Client: A tryptophan sits in a loop at this binding site, flanked by acidic residues. It belongs to the target, a bacterial DUF4160 domain-containing protein, with this sequence: MPTVLREKGYRFFFFSLDWQEPIHIHIERGDSYAKFWLNPISLARSKGFKSFELNEIYSIIESNQKLFEEKWHEHFSNKG

The starting design is an 87-residue helical minibinder: MSLIERIASILARKIKKSSSREDKFEAVDKTFYDIYKLIQRIVRRLRSLGSGEASRIVKTLYKIFDDFFFEVVTQVLGDDDEEEEEQ

Predicted starting complex, target first:
């Protein structure tokens, strides 16, 4: 369950699960949680974050998309 | 409350009784990794049947897993619907 990035209090991470889903990233901060798809970047599910926080998370993902994709492939190197 | 939400609440309560916040994240990860491995064994058997009906069941199984995972994660990491630590 590695942390990929910490930014503005958000933690961007993967779970160890290897299932047949498109490339994505999980975000948590305090009591709030989100899952975003990476290609294209879009919100999958969330709880607790306000709209401005989701926009902020989107911007961080957009700025770091290459890093997240590289870390995804490293993490799930056998499969997708 | 749906069945998925009720079962998720029971599991989330047991996970939250772990001592630390870090233990909660680890417990969620390990629990759902094990559940996913069980699901993969079922999926492999269903796919060996090669039927359209088996394929639809596989889709449904992954949908139920994803909904259950989300519900447990949000109850554990978000510390319930309003505040941390619902007993």
């Amino acid at each position: 369950m590695p942390t990929v990035l910490r930014e503005k209090g958000y933690r961007f991470f993967f779970f160890s699960l290897d299932w047949q889903e498109p490339i994505h990233i999980h975000i948590e901060r305090g009591d709030s949680y989100a899952k975003f798809w990476l290609n294209p970047i879009s919100l999958a599910r969330s709880k607790g974050f306000k709209s401005f926080e989701l926009n902020e998370i989107y911007s961080i993902i957009e700025s770091n998309q290459k890093l997240f994709e590289e870390k995804w492939h490293e993490h799930f190197s056998n499969k997708g | 409350m749906s069945l998925i939400e009720r079962i998720a609440s029971i599991l989330a309560r047991k996970i939250k009784k772990s001592s630390s916040r870090e233990d909660k994240f680890e417990a969620v990860d390990k629990t759902f990794y094990d559940i996913y491995k069980l699901i993969q064994r079922i999926v492999r058997r269903l796919r060996s049947l090669g039927s359209g009906e088996a394929s639809r069941i596989v889709k449904t199984l992954y949908k139920i897993f994803d909904d259950f995972f989300f519900e447990v994660v949000t109850q554990v990491l978000g510390d319930d619907d309003e505040e941390e630590e619902e007993q």

How do the two meet?

Consultant: Binder helices 2 and 3 lie against the target loop carrying that tryptophan, W19, and the neighbouring strands. Every structure and outcome here comes from prediction, with nothing measured in a lab. Each variant is built on the best design so far, the reference, and compared with it.

Client: Which ranks higher, the reference or a variant with F70Y, V73Y and D79R?

Consultant: The reference is predicted to bind far more strongly. Binder F70 and V73 both rest on target Y33, so two larger side chains may crowd it. The variant has no reliable pose to confirm that.

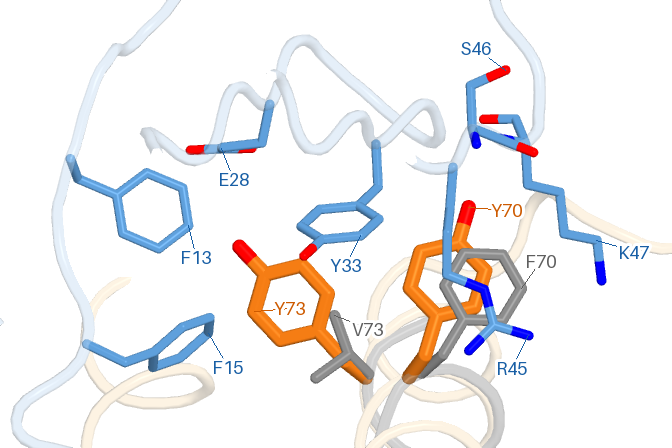
F70Y and V73Y, overlaid on the reference pose near target F15, Y33 and R45, with old side chains gray, new ones orange and target residues blue. Throughout, dashed lines are the polar contacts of just the one model drawn; the discussion ignores those that don't recur across predictions.

Client: What is the effect of R21N with L77I?

Consultant: Neutral, by prediction, so the reference stays. Binder N21 keeps the hydrogen bond to target G30's backbone but loses the salt bridge to E28. Binder I77 still touches target Y33 and adds D31 and S32. Losses and gains may cancel.

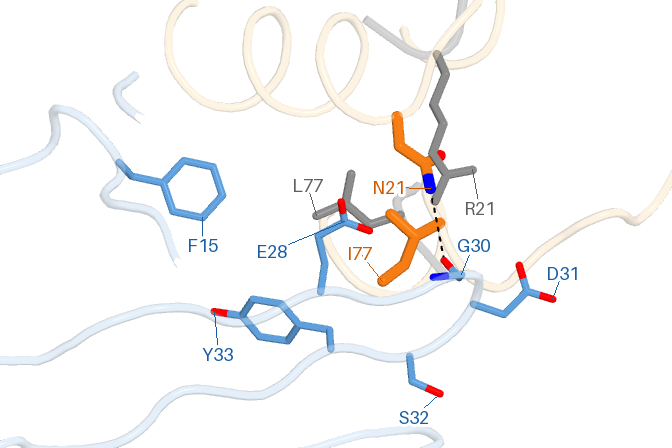
L77I and R21N near target E28, G30, D31 and Y33.

Client: How do F25Y, D67E and G78A change engagement with the target?

Consultant: They weaken it in the model. Binder position 25 shifts from target E28 toward F13 and F15, while position 78 still only grazes target D31. The likelier cost is D67E, which keeps the charge but loses the salt bridge to target R45.

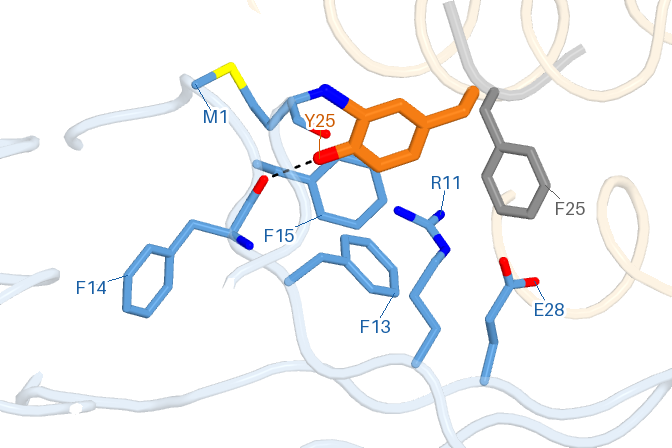
F25Y near target M1, F13, F15 and E28.

Client: Is a variant with D29E, F70S, L77E and G78S a stronger or weaker candidate?

Consultant: Far weaker, the prediction suggests, with no dependable pose. Binder D29 hydrogen-bonds to both the side chain and backbone of target S16, a fit that a longer acid could spoil. Binder F70 and L77 also give up the hydrophobic groups that cover target Y33.

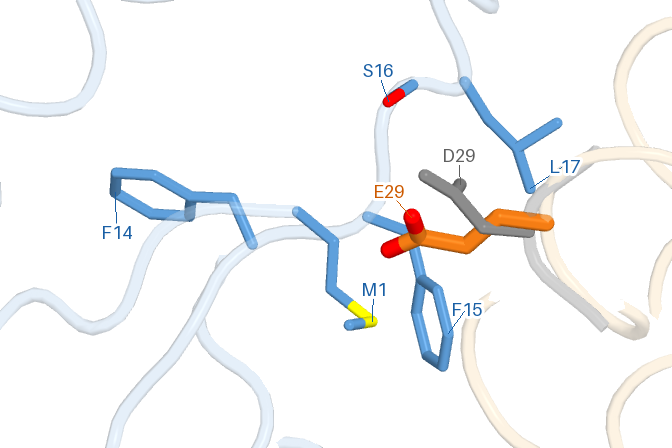
D29E overlaid on the reference pose near target F15 and S16.

Client: How does F25Y with F32D, F65D and L77G rank?

Consultant: The reference is expected to bind much more strongly, and the variant cannot be placed with confidence. Binder F32 and F65 both lie against target L17, and F65 also meets W19. Burying two acids against those nonpolar groups is probably costly.

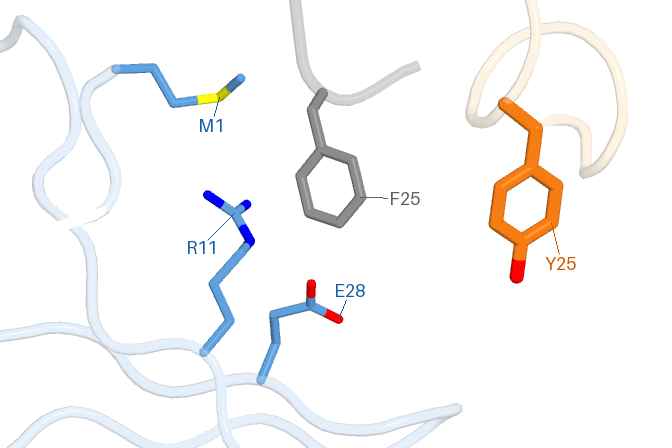
F25Y overlaid on the reference pose near target M1, R11 and E28.

Client: What is the effect of F25M, F32M and Y36G?

Consultant: Positive, as modelled, making this the new reference. Binder M25 lies against target M1, F13 and F15, and M32 only brushes L17. Glycine gives up binder Y36's hydrogen bonds to the target loop, but binder I39 now reaches target W19, and Q40 bonds to target D18's backbone. Removing bulk may let the loop settle differently, though no swap is isolated.

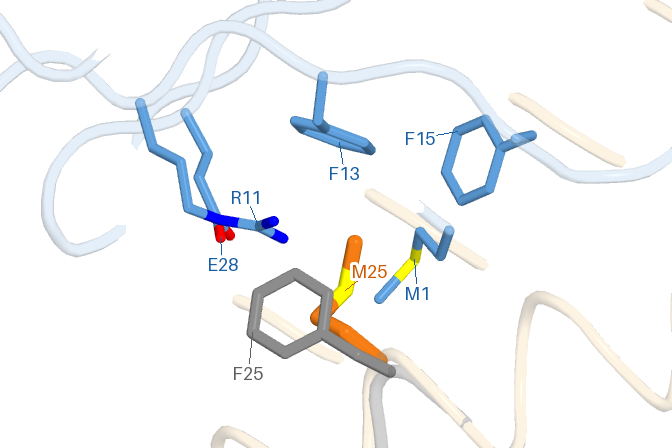
F25M near target M1, F13, F15 and E28.

Client: What do I39M, F65I and L77Y do to engagement?

Consultant: They sharply weaken predicted engagement. Binder M39 still meets target W19, and Y77 trades target D31 for Y33. Binder I65 keeps W19 but loses L17, which suggests the phenylalanine ring is useful for spanning those two target residues.

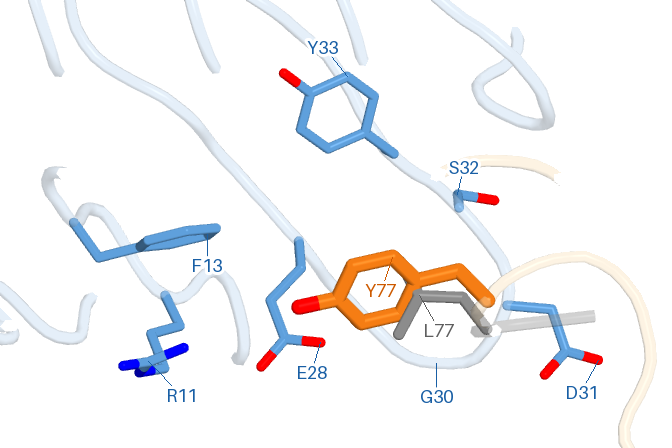
L77Y near target E28, D31 and Y33.

Client: Would Y62H, D66E and F69K make a stronger candidate or a weaker one?

Consultant: Stronger, it seems from the model, and it becomes the reference. Binder H62 keeps tyrosine's contact with target W19 and adds a hydrogen bond to E21, a plausible source of the gain. Binder E66 retains the salt bridge to target K35 but loses R45. Binder K69 still touches target F15, presumably through its hydrocarbon stem.

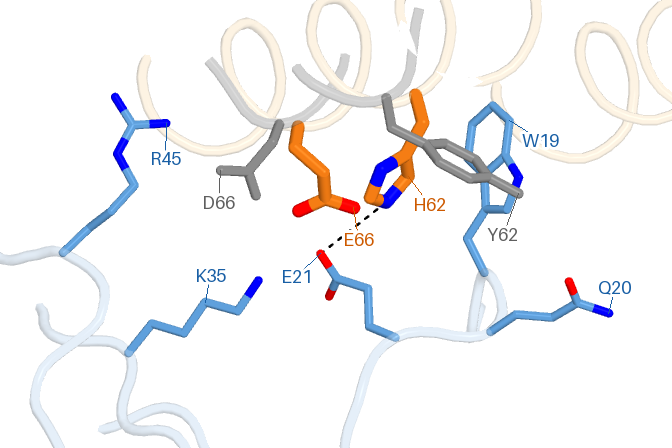
D66E and Y62H near target W19, E21, K35 and R45.

Client: Which ranks higher, the reference or K24Q with D80K?

Consultant: The variant appears stronger in the prediction, and both swaps are kept. Neither position touches the target consistently before or after, so the contacts don't explain it.

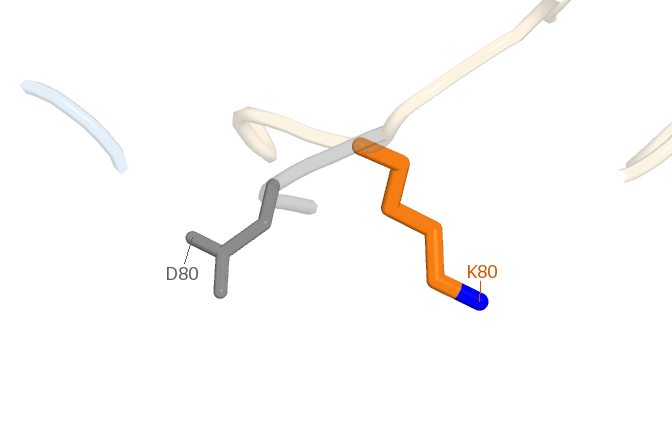
D80K, with no target residue near enough to draw.

Client: What about E5K, V43R, D79G and E85Y?

Consultant: Positive, computationally, and all four carry forward. Binder V43 simply leans on target W19, whereas R43 hydrogen-bonds to its backbone. D79G removes an acid from beside target D31, probably easing repulsion. Either could help, while binder positions 5 and 85 make no lasting contact.

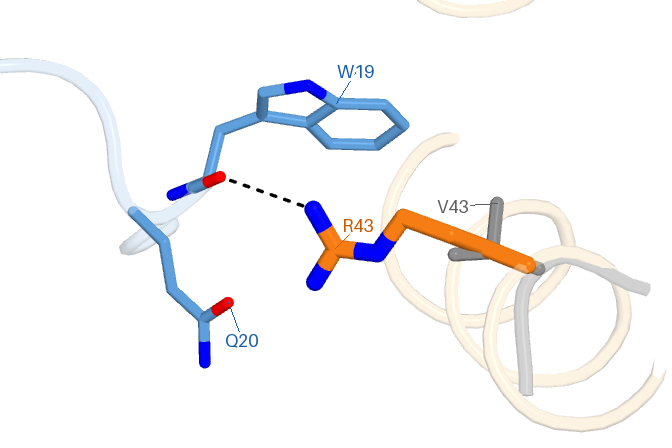
V43R near target W19 and Q20.

Client: How do D29I, D67R, K69E and F70L affect engagement?

Consultant: They greatly weaken it in the prediction, leaving no credible pose. Isoleucine cannot make binder D29's side-chain hydrogen bonds, now to target M1 as well as S16. D67R puts a positive charge opposite target R45, and F70L removes a ring from target Y33. Any of these could contribute.

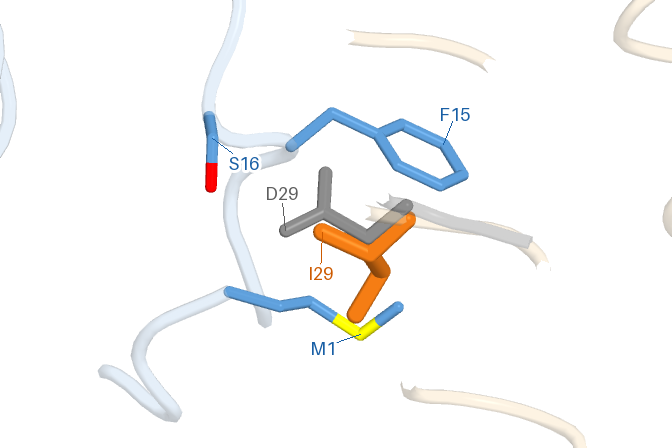
D29I overlaid on the reference pose near target M1, F15 and S16.

Client: Is M32L with G79D a stronger or weaker candidate?

Consultant: Weaker, according to the model. Binder L32 only skims target L17, as methionine does, and the restored D79 finds no stable partner. The changes show up elsewhere: binder H62 loses its hydrogen bond to target E21, and K69 leaves target F15. The cause is unclear.

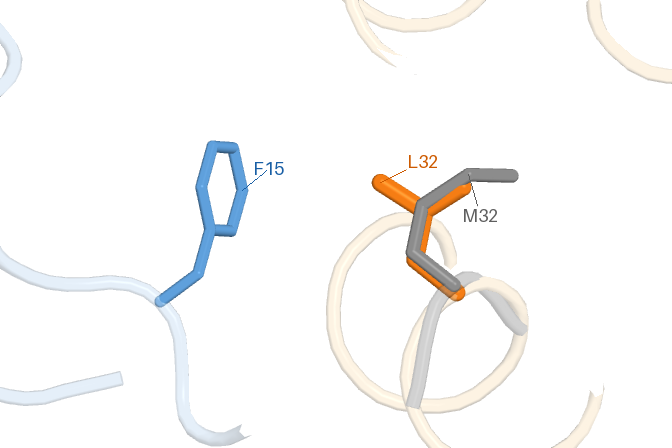
M32L near target F15.

Client: Can you rank R43A, D67H and F70Y against the reference?

Consultant: The reference is predicted to bind more strongly. Binder A43 cannot reach target W19's backbone, and H67 loses the salt bridge to target R45. Binder Y70 keeps target Y33 and R45 but drops S46 and K47. Each swap gives something up, so the blame may be shared.

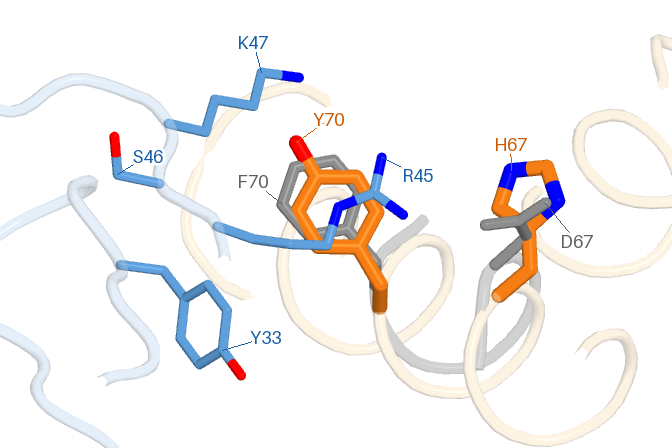
F70Y and D67H near target Y33, R45, S46 and K47.

Client: What is the effect of D29M, H62M, E66N and L77M?

Consultant: Strongly negative, as computed, with no trustworthy pose. The swaps remove the binder groups that hydrogen-bond to target S16 and E21 and pair with K35. Stripping several polar anchors at once probably leaves too little to orient the helices.

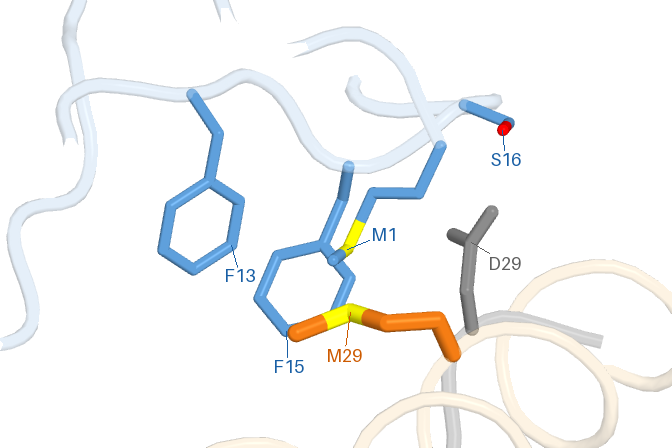
D29M near target M1, F15 and S16.

Client: How do M32Y and G36M change engagement?

Consultant: They weaken modelled engagement severely, although both gain contacts. Binder Y32 reaches target F15, and M36 meets L17 and W19. However, binder Q40 loses its hold on target D18 and W19, and binder Y33 leaves target S16. The added bulk seems to displace the loop's other partners.

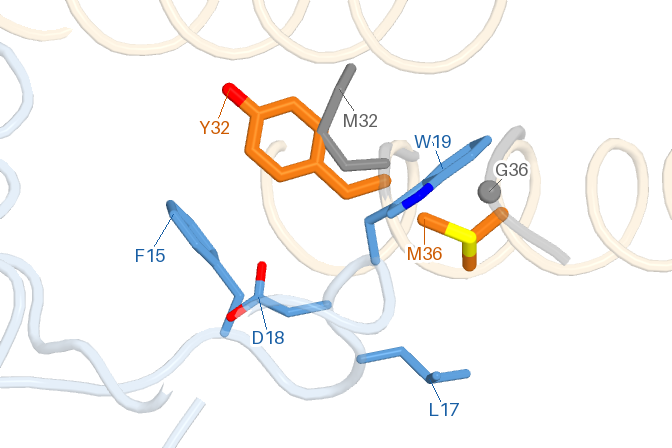
G36M and M32Y near target F15, L17, D18 and W19.

Client: Stronger or weaker with R43H, H62W, K69Y and T74L?

Consultant: Much weaker, the model indicates. Binder positions 43 and 62 lose their hydrogen bonds to target W19 and E21, and position 74 slips off target Y33. Binder Y69 gains target W19, but I39 and Q40 lose it. The new rings apparently cannot replace the arrangement around that tryptophan.

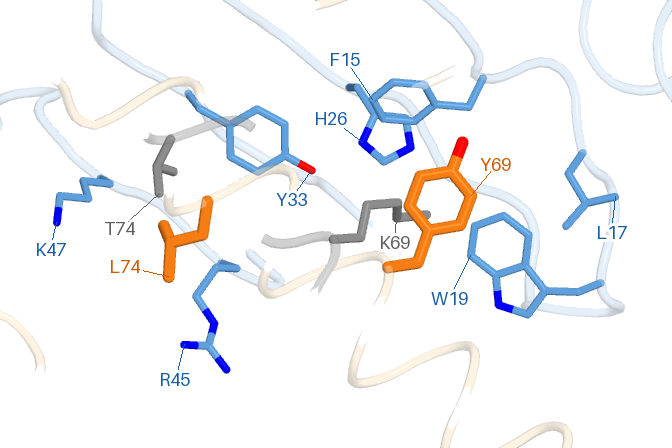
K69Y and T74L near target F15, W19, Y33 and K47.

Client: Which ranks higher, the reference or R21L with D29L and Y33R?

Consultant: The reference, by a wide predicted margin, and the variant's placement is uncertain. Leucines cannot supply binder R21's salt bridge to target D31 or D29's side-chain hydrogen bonds. Y33R also replaces the binder ring lying on target S16 and L17 with a charge that may fit poorly.

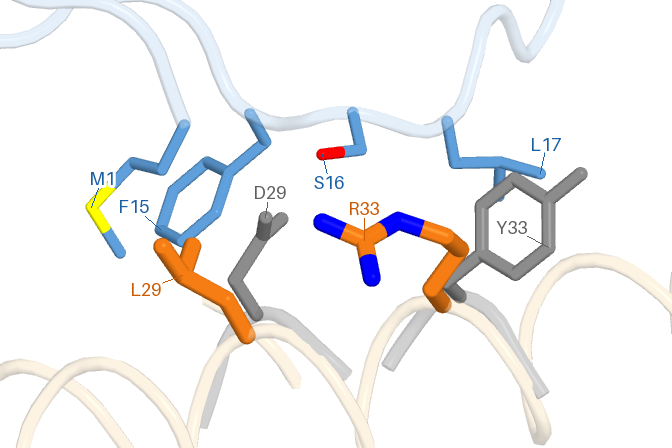
D29L and Y33R overlaid on the reference pose near target M1, S16 and L17.

Client: Which design is best overall?

Consultant: The one formed by adding E5K, V43R, D79G and E85Y, which also carries F25M, F32M, Y36G, Y62H, D66E, F69K, K24Q and D80K. It is predicted to bind far better than the starting design, with a confidently modelled interface: MSLIKRIASILARKIKKSSSREDQMEAVDKTMYDIGKLIQRIRRRLRSLGSGEASRIVKTLHKIFEDFKFEVVTQVLGGKDEEEYEQ

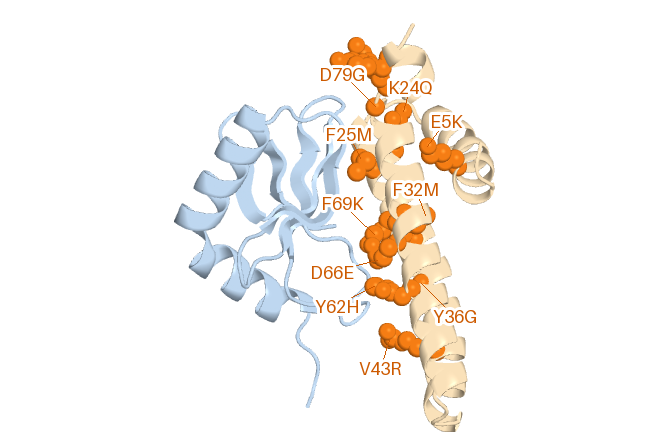
The final complex, with the target pale blue, the binder pale orange and side chains that differ from the start as orange spheres.

Client: So what does this target want from a binder?

Consultant: The predictions favor surrounding target W19 with both nonpolar and polar partners. Binder I39 and F65 supply hydrophobic surface, while Q40, R43 and H62 hydrogen-bond to the target loop. Glycine at binder position 36, with methionine at 32, seems to leave room for this.

On the strands, they favor hydrophobic cover for target Y33 from binder F70, V73, T74 and L77, with V73 and K69 against target F15. Binder D29 supplies a short acid for target S16 and M1. Binder R21, E66 and D67 pair with the opposite charges of target D31, K35 and R45.

Every variant that replaces binder D29, F65, D67 or F70 fares worse, so the predictions favor keeping them. They also argue against burying acids beside target L17, enlarging binder positions 32 and 36 together, and trading hydrogen-bonding groups for nonpolar ones. Because the swaps come in groups, each preference for a single position remains an inference.